A nanobody against a SURP motif domain

The target is a SURP motif domain-containing protein from Bilateria, and the sequence used may be a single domain of it.

Target sequence: MPSIDVIQTPIEDGKLTTEEVPTTKPSIGIIYPPPEVRNIVDKTASFVARNGPEFENRIRQNEVNNPKFNFLQPTDAYHGYYQHKVEEFKQGRGTL

Starting nanobody: QVQLVESGGGLVQPGGSLRLSCAASGSTDSIYKMGWYRQAPGKQRELVAHITAFDIIKYADSVKGRFTISRDNAKNTVYLQMNSLKPEDTAVYYCNEVRAEALLRRSRYDGGYGSWGQGTQVTVSS

Backbone model:
Amino acid sequence: MPSIDVIQTPIEDGKLTTEEVPTTKPSIGIIYPPPEVRNIVDKTASFVARNGPEFENRIRQNEVNNPKFNFLQPTDAYHGYYQHKVEEFKQGRGTL
Amino acid sequence: QVQLVESGGGLVQPGGSLRLSCAASGSTDSIYKMGWYRQAPGKQRELVAHITAFDIIKYADSVKGRFTISRDNAKNTVYLQMNSLKPEDTAVYYCNEVRAEALLRRSRYDGGYGSWGQGTQVTVSS
């Protein structure tokens, strides 16, 4: 019955500081936003993928007080989903 | 470069409606913002509405509640639905686009840069 690998976590390894607050693989543990949030995240990710990280930084700074862009902050629950979409669009696999 | 073609202007009575269209062609992938400006005789060109690539919309206070900006991404076209028109809305309406590159490299006065259409006349008169 327990087909899940509950022991794959490397916490016992003692190497928790090596990657400096590292994220796991993007496709694991991604929290999917609801449709209305997903729409703006996907459009932003597509645009950032085409126009570069300097544009991302500008949006983050200009919209720091705009809740619609909370996903640009590393602490936001949807940040992982956003980063995954940026990589998808960079590789030509994204759709809006 | 980006070319803009406006249409939909005309003569209407006060209280009437018009829908303006602005079709963009050319290098449209990096368009960050599109919007409508207007200029009445003897006055400076002023923002009416804009919409960003992220669907963030801004309206001039004088048109809030009466005008609606929208976009059809499949057609690279931006629309301005103008309801409850007033004589003071009489002006030449211009479409404008701003690309992401201009935002990153230029001053923060990005509303007047980029490509402009040739304008379409809107006249609200009895």

The site is largely helical. It offers the nonpolar I40, F47, F55 and I59, with F69 in a loop, among the polar and charged K43, T44, R50, N51, E54, R58, N62 and E63. Numbering is sequential along each chain, rather than by an antibody scheme. Nothing here is measured in a laboratory: structures are predicted, and each effect is judged by computation. Each step is compared with the template, the best design so far.

The first step changes L to I at position 103, in the binder's CDR3, and predicted binding is essentially unchanged. Both isomers lie against target F55 and hydrogen-bond to target R58 through the backbone. The template keeps L103.

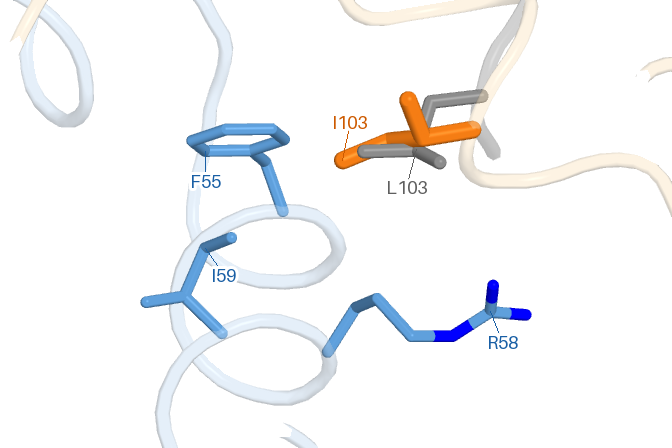
L to I at 103 beside target F55, R58 and I59, with the old side chain gray, the new one orange and target residues blue. Here and below, any dashes link polar atoms that lie close in one sampled model; the text goes by what most predictions agree on, which may be fewer bonds.

Next come F to R at position 54 and D to T at 55, in CDR2, with A to R at 100 in CDR3. Predicted binding is far weaker, and none is kept. In the template, binder F54 covers target I40, T44, F47, F55, I59 and F69, binder D55 forms a salt bridge with target K43, and binder A100 touches target F47 and F55. The variant has no reliable pose. Putting two charges on a greasy surface while removing a salt bridge is plausibly costly, though the effects cannot be separated.

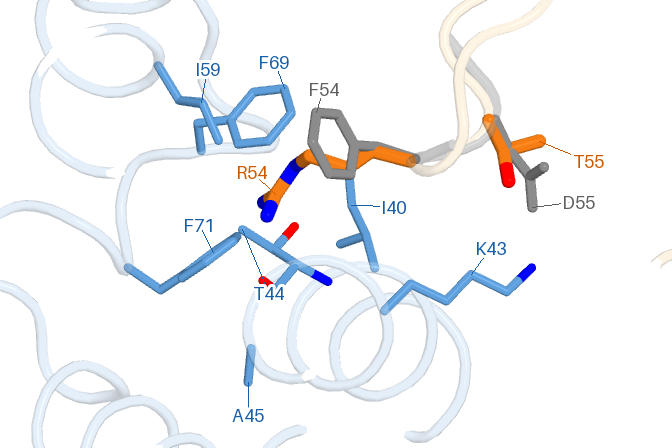
F to R at 54 and D to T at 55, overlaid on the earlier pose near target I40, K43, T44, I59 and F69.

Changing F to Y at position 54 alone reduces predicted binding. The variant cannot be placed with confidence, but the added hydroxyl may suit this mostly nonpolar patch poorly. F54 stays.

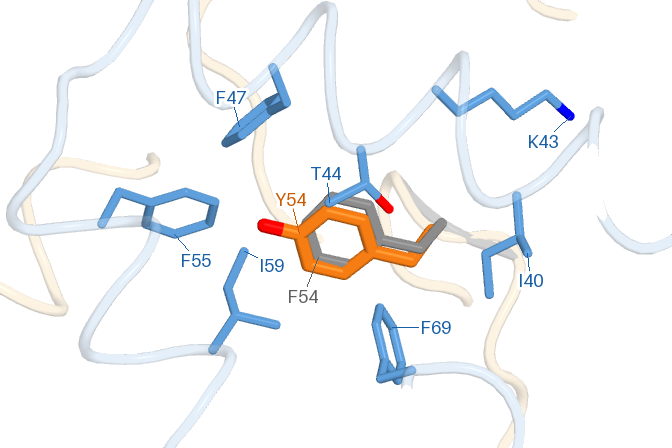
F to Y at 54, overlaid on the earlier pose among target I40, T44, F47, F55, I59 and F69.

With R to L at position 108, in CDR3, predicted binding is about the same. Neither side chain makes steady contact with the target, and the template is retained.

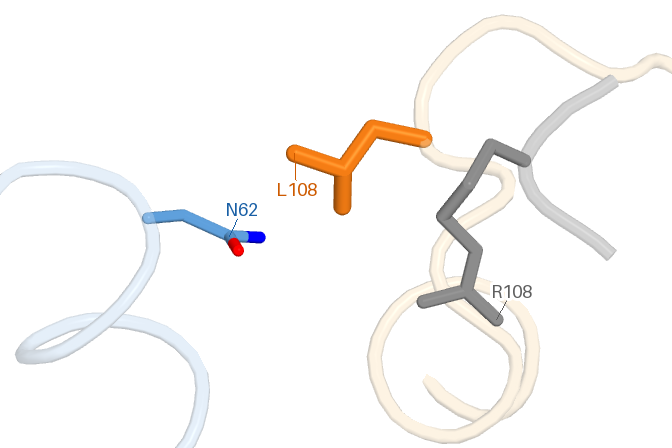
R to L at 108 near target N62, with the old binder overlaid on the new pose.

A to I at position 100 gives weaker predicted binding and an uncertain pose. Alanine's methyl group sits against target F47 and F55, where a larger, branched side chain may lack room. A100 remains.

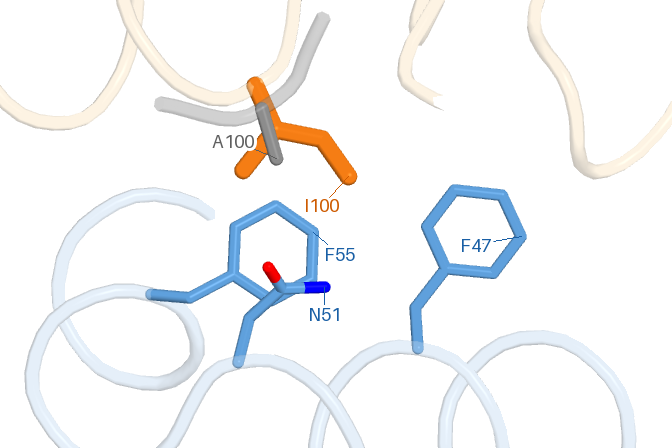
A to I at 100 beside target F47, N51 and F55.

Predicted binding is stronger after L to V at position 103, and this design becomes the template. Valine keeps the contact with target F55 and the backbone bond to R58, while binder Y32 now reaches target I59. Since isoleucine made little difference, smaller size seems to matter more than branching, perhaps letting the binder settle closer.

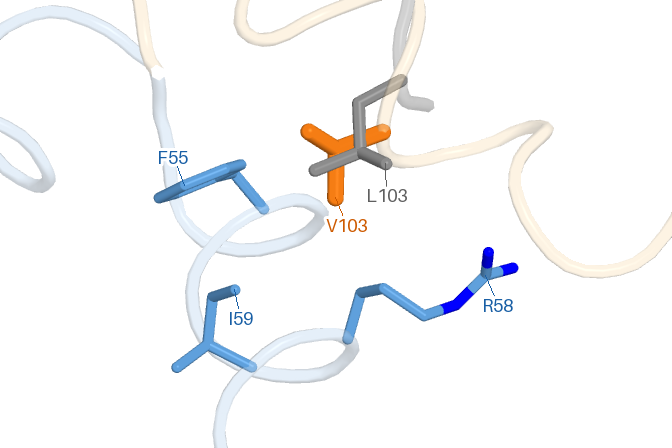
L to V at 103 beside target F55, R58 and I59.

In CDR1, Y to F at position 32 improves predicted binding and is carried forward. The ring still meets target F47 and F55, a nonpolar setting that may favor losing the hydroxyl. It leaves target I59, and binder F54 leaves target F55. In CDR3, however, V103 and Y109 gain contact with target R58, and the S107 backbone bonds to target N62.

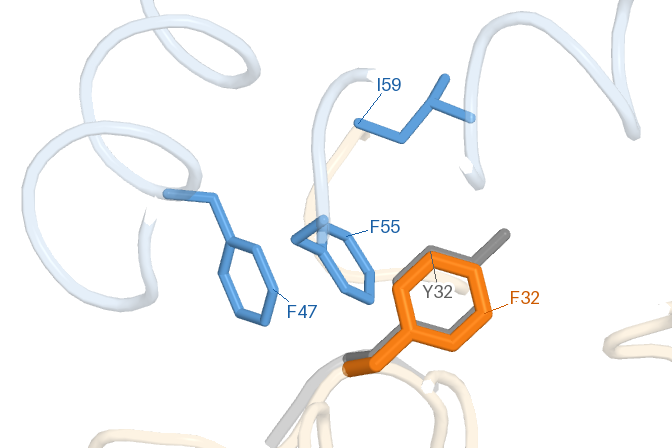
Y to F at 32 beside target F47, F55 and I59.

The step from L to I at position 104, in CDR3, also yields stronger predicted binding and joins the template. Both residues rest on target E54 and F55, with a backbone bond to R58, so the difference appears to lie elsewhere. Binder F32 regains target I59, binder F54 regains target F55, and binder Y109 trades its contacts with target R58 and N62 for I59. Isoleucine's shape may seat the loops better on the nonpolar surface.

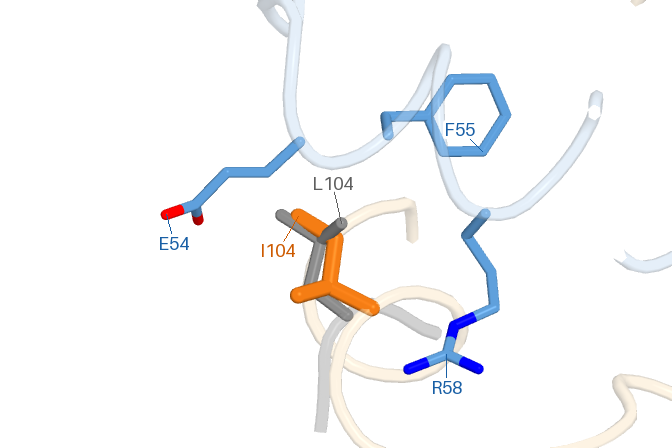
L to I at 104 beside target E54, F55 and R58.

F to L at position 54 and S to G at 107 together improve predicted binding, and both are kept. Leucine covers less than the ring did, touching target K43, T44 and F69, while glycine preserves the backbone bond to target N62. Binder I56 shifts from target I40 to E63, binder D55 packs less closely on K43, and binder A100 leaves F47. These contacts do not readily explain the gain, and neither change can be credited alone.

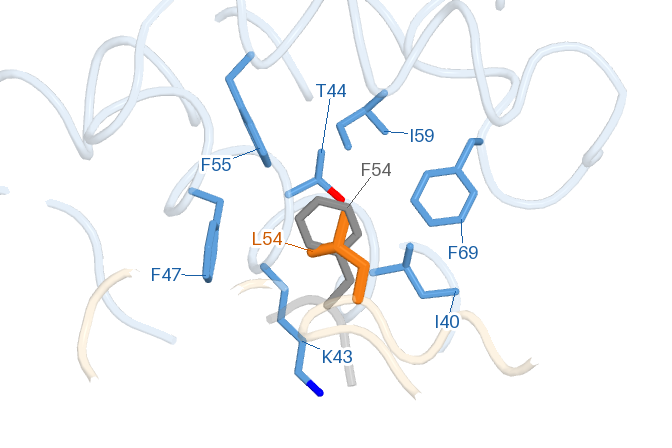
F to L at 54 among target K43, T44, F47, F55, I59 and F69.

After F to L at position 32, predicted binding is much weaker. Leucine touches target F47 and F55 but falls short of I59, which binder Y109 also loses. A broad aromatic ring seems to fill this space better, and F32 stays.

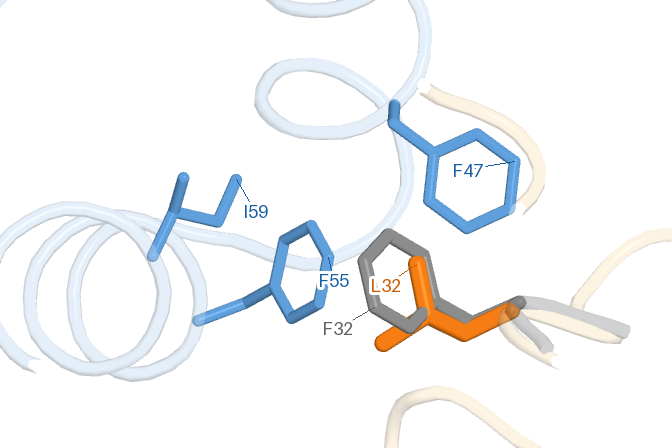
F to L at 32 beside target F47, F55 and I59.

The next step combines S to N at position 30 and K to V at 33, in CDR1, with R to T at 108. Predicted binding is stronger, and all three enter the template. Where serine only grazed target F47, asparagine lies against target R50 and hydrogen-bonds to R50 and N51, as suits an amide that both donates and accepts. Binder D29 gains a salt bridge with R50, and binder Y109 gains contact with target E63. Position 33 has no steady contact and 108 only brushes target N62, before and after. N30 is thus the likeliest contributor, though it is not tested alone.

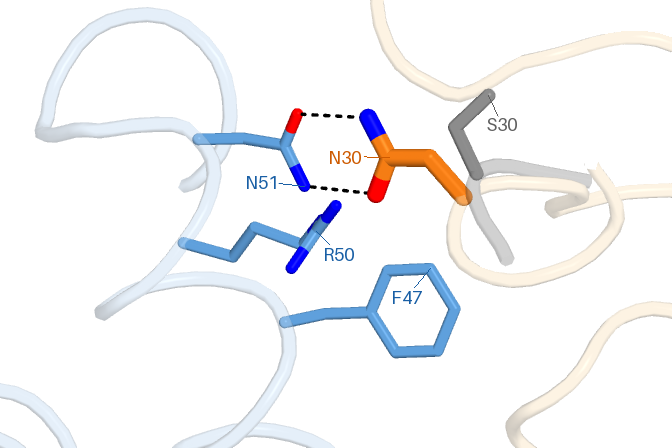
S to N at 30 beside target F47, R50 and N51.

Changing D to G at position 29, D to E at 55 and I to T at 56 sharply reduces predicted binding. The salt bridges to target R50 and K43 disappear, although glutamate keeps the negative charge, and threonine loses isoleucine's hold on target E63 and F69. Glycine 29 now skims target R58 and N62, suggesting that the whole binder has shifted. All three are dropped.

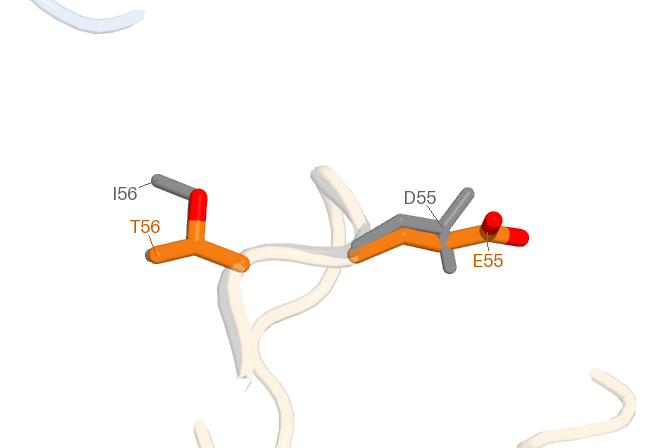
I to T at 56 and D to E at 55, with the old binder overlaid on the new pose and no target residue near enough to draw.

With F to Y at position 32 and L to F at 54, both returns to starting residues, predicted binding is far weaker, and the template stands. Tyrosine keeps the same neighbors, and phenylalanine adds target I40, F47 and I59. Yet binder I56 loses target E63, and binder Y109 loses I59 and E63. The extra bulk may push these residues away, so wider contact at one position need not help the whole.

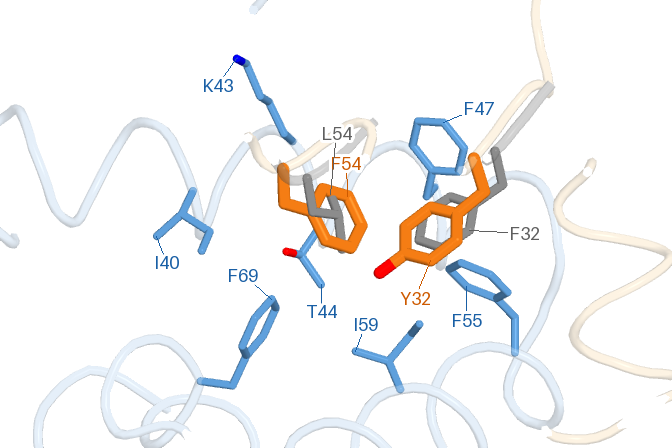
L to F at 54 and F to Y at 32 among target I40, K43, T44, F47, F55, I59 and F69.

N to E at position 30, paired with F to L at 32, greatly reduces predicted binding and is set aside. Glutamate forms a salt bridge with target R50 and still bonds to N51, but binder D29 loses its own bridge. Leucine again misses target I59, while binder A100 and V103 lose target N51 and F55, respectively. Since L32 alone is already very costly, the effect of glutamate remains unclear.

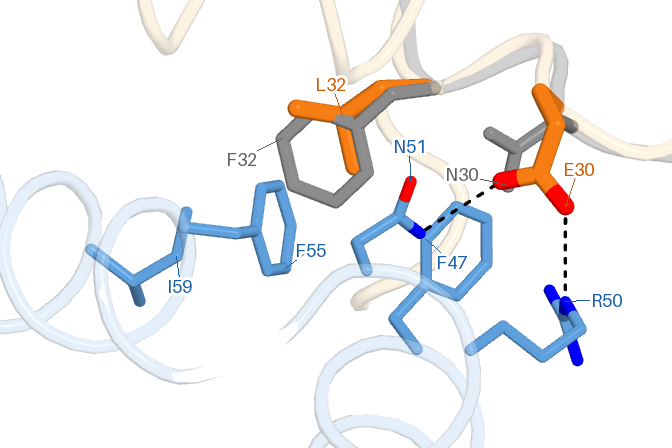
N to E at 30 and F to L at 32 beside target F47, R50, N51, F55 and I59.

Predicted binding is much weaker with L to Y at position 54, so leucine stays. Tyrosine touches target K43 and F69 but not T44. Binder I56 leaves target E63, while at target R50, binder N30 loses its packing and D29 exchanges its salt bridge for a backbone bond. A large, polar-tipped ring seems to unsettle the fit well beyond its own position.

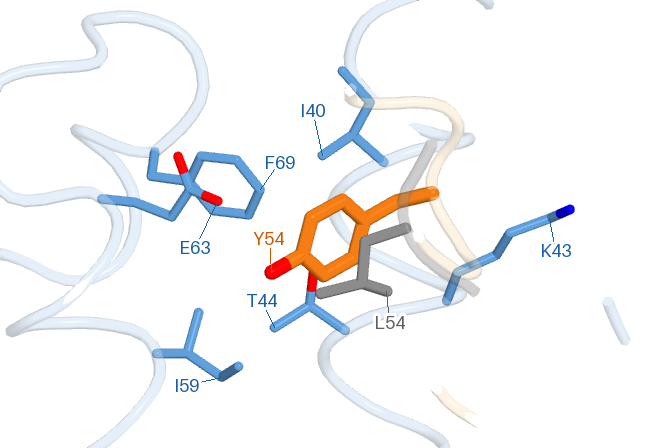
L to Y at 54 among target K43, T44, I59, E63 and F69.

In CDR3, G to W at position 107, T to S at 108 and Y to R at 109 leave predicted binding far weaker, and none is retained. Tryptophan only grazes target R58, without glycine's bond to N62, and serine has no steady contact. Tyrosine had spanned target I59, N62 and E63 and hydrogen-bonded to E63; arginine holds none of them, despite a charge complementary to E63. Binder D29 also loses its salt bridge. This stretch of the loop appears to come away from the site.

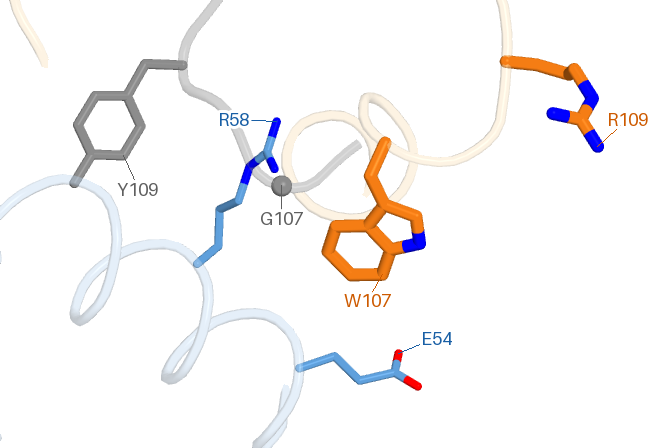
G to W at 107 and Y to R at 109 near target E54 and R58, with the old binder overlaid on the new pose.

I to Y at position 56 reduces predicted binding, and isoleucine is kept. Tyrosine retains target E63 but loses F69. Binder F32 and Y109 both leave target I59, and binder D29 again swaps its salt bridge for a backbone bond. The larger ring probably displaces the binder.

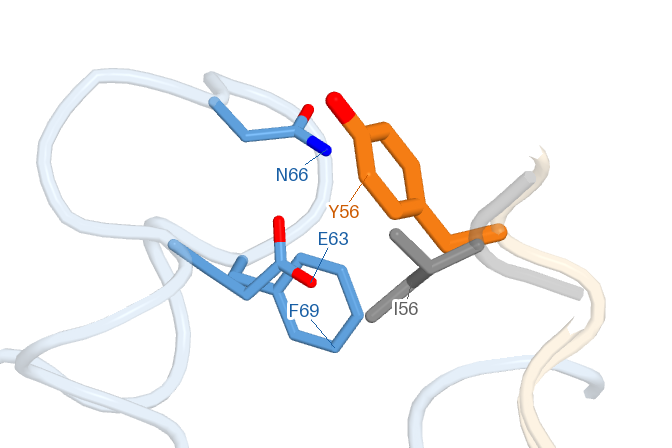
I to Y at 56 beside target E63, N66 and F69.

The best design is the template carrying N30, F32, V33, L54, V103, I104, G107 and T108. Its modelled interface is confident, and its predicted binding is far stronger than at the start.

Final nanobody: QVQLVESGGGLVQPGGSLRLSCAASGSTDNIFVMGWYRQAPGKQRELVAHITALDIIKYADSVKGRFTISRDNAKNTVYLQMNSLKPEDTAVYYCNEVRAEAVIRRGTYDGGYGSWGQGTQVTVSS

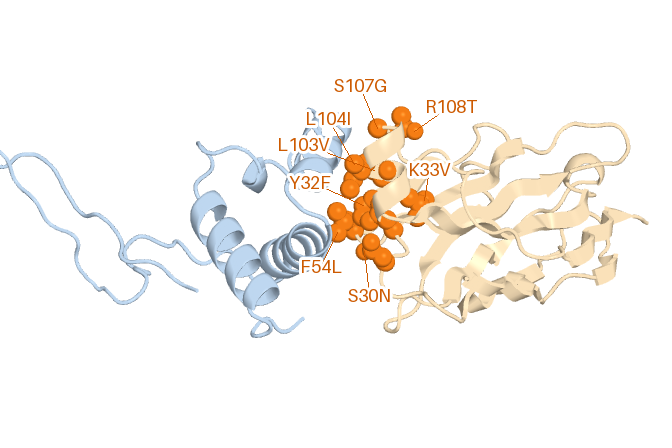
The final complex, with the target pale blue, the binder pale orange and side chains that differ from the start as orange spheres.

The predictions favor a binder that covers target F47, F55 and I59 with phenylalanine at 32, supported by compact nonpolar residues: alanine at 100, valine at 103 and isoleucine at 104. Near target F69, they favor aliphatic side chains, leucine at 54 and isoleucine at 56. Around this core, the best model pairs binder D29 and N30 with target R50, N30 also with N51, and binder D55 with K43. Its CDR3 backbone bonds to target R58 and N62, and Y109 joins nonpolar contact on I59 to a hydrogen bond with E63, although these outer positions are changed only in groups. The predictions argue against tyrosine at 32, 54 or 56, leucine at 32, added bulk at 100, and combinations that put charge on the nonpolar patch or strip away the polar contacts around it.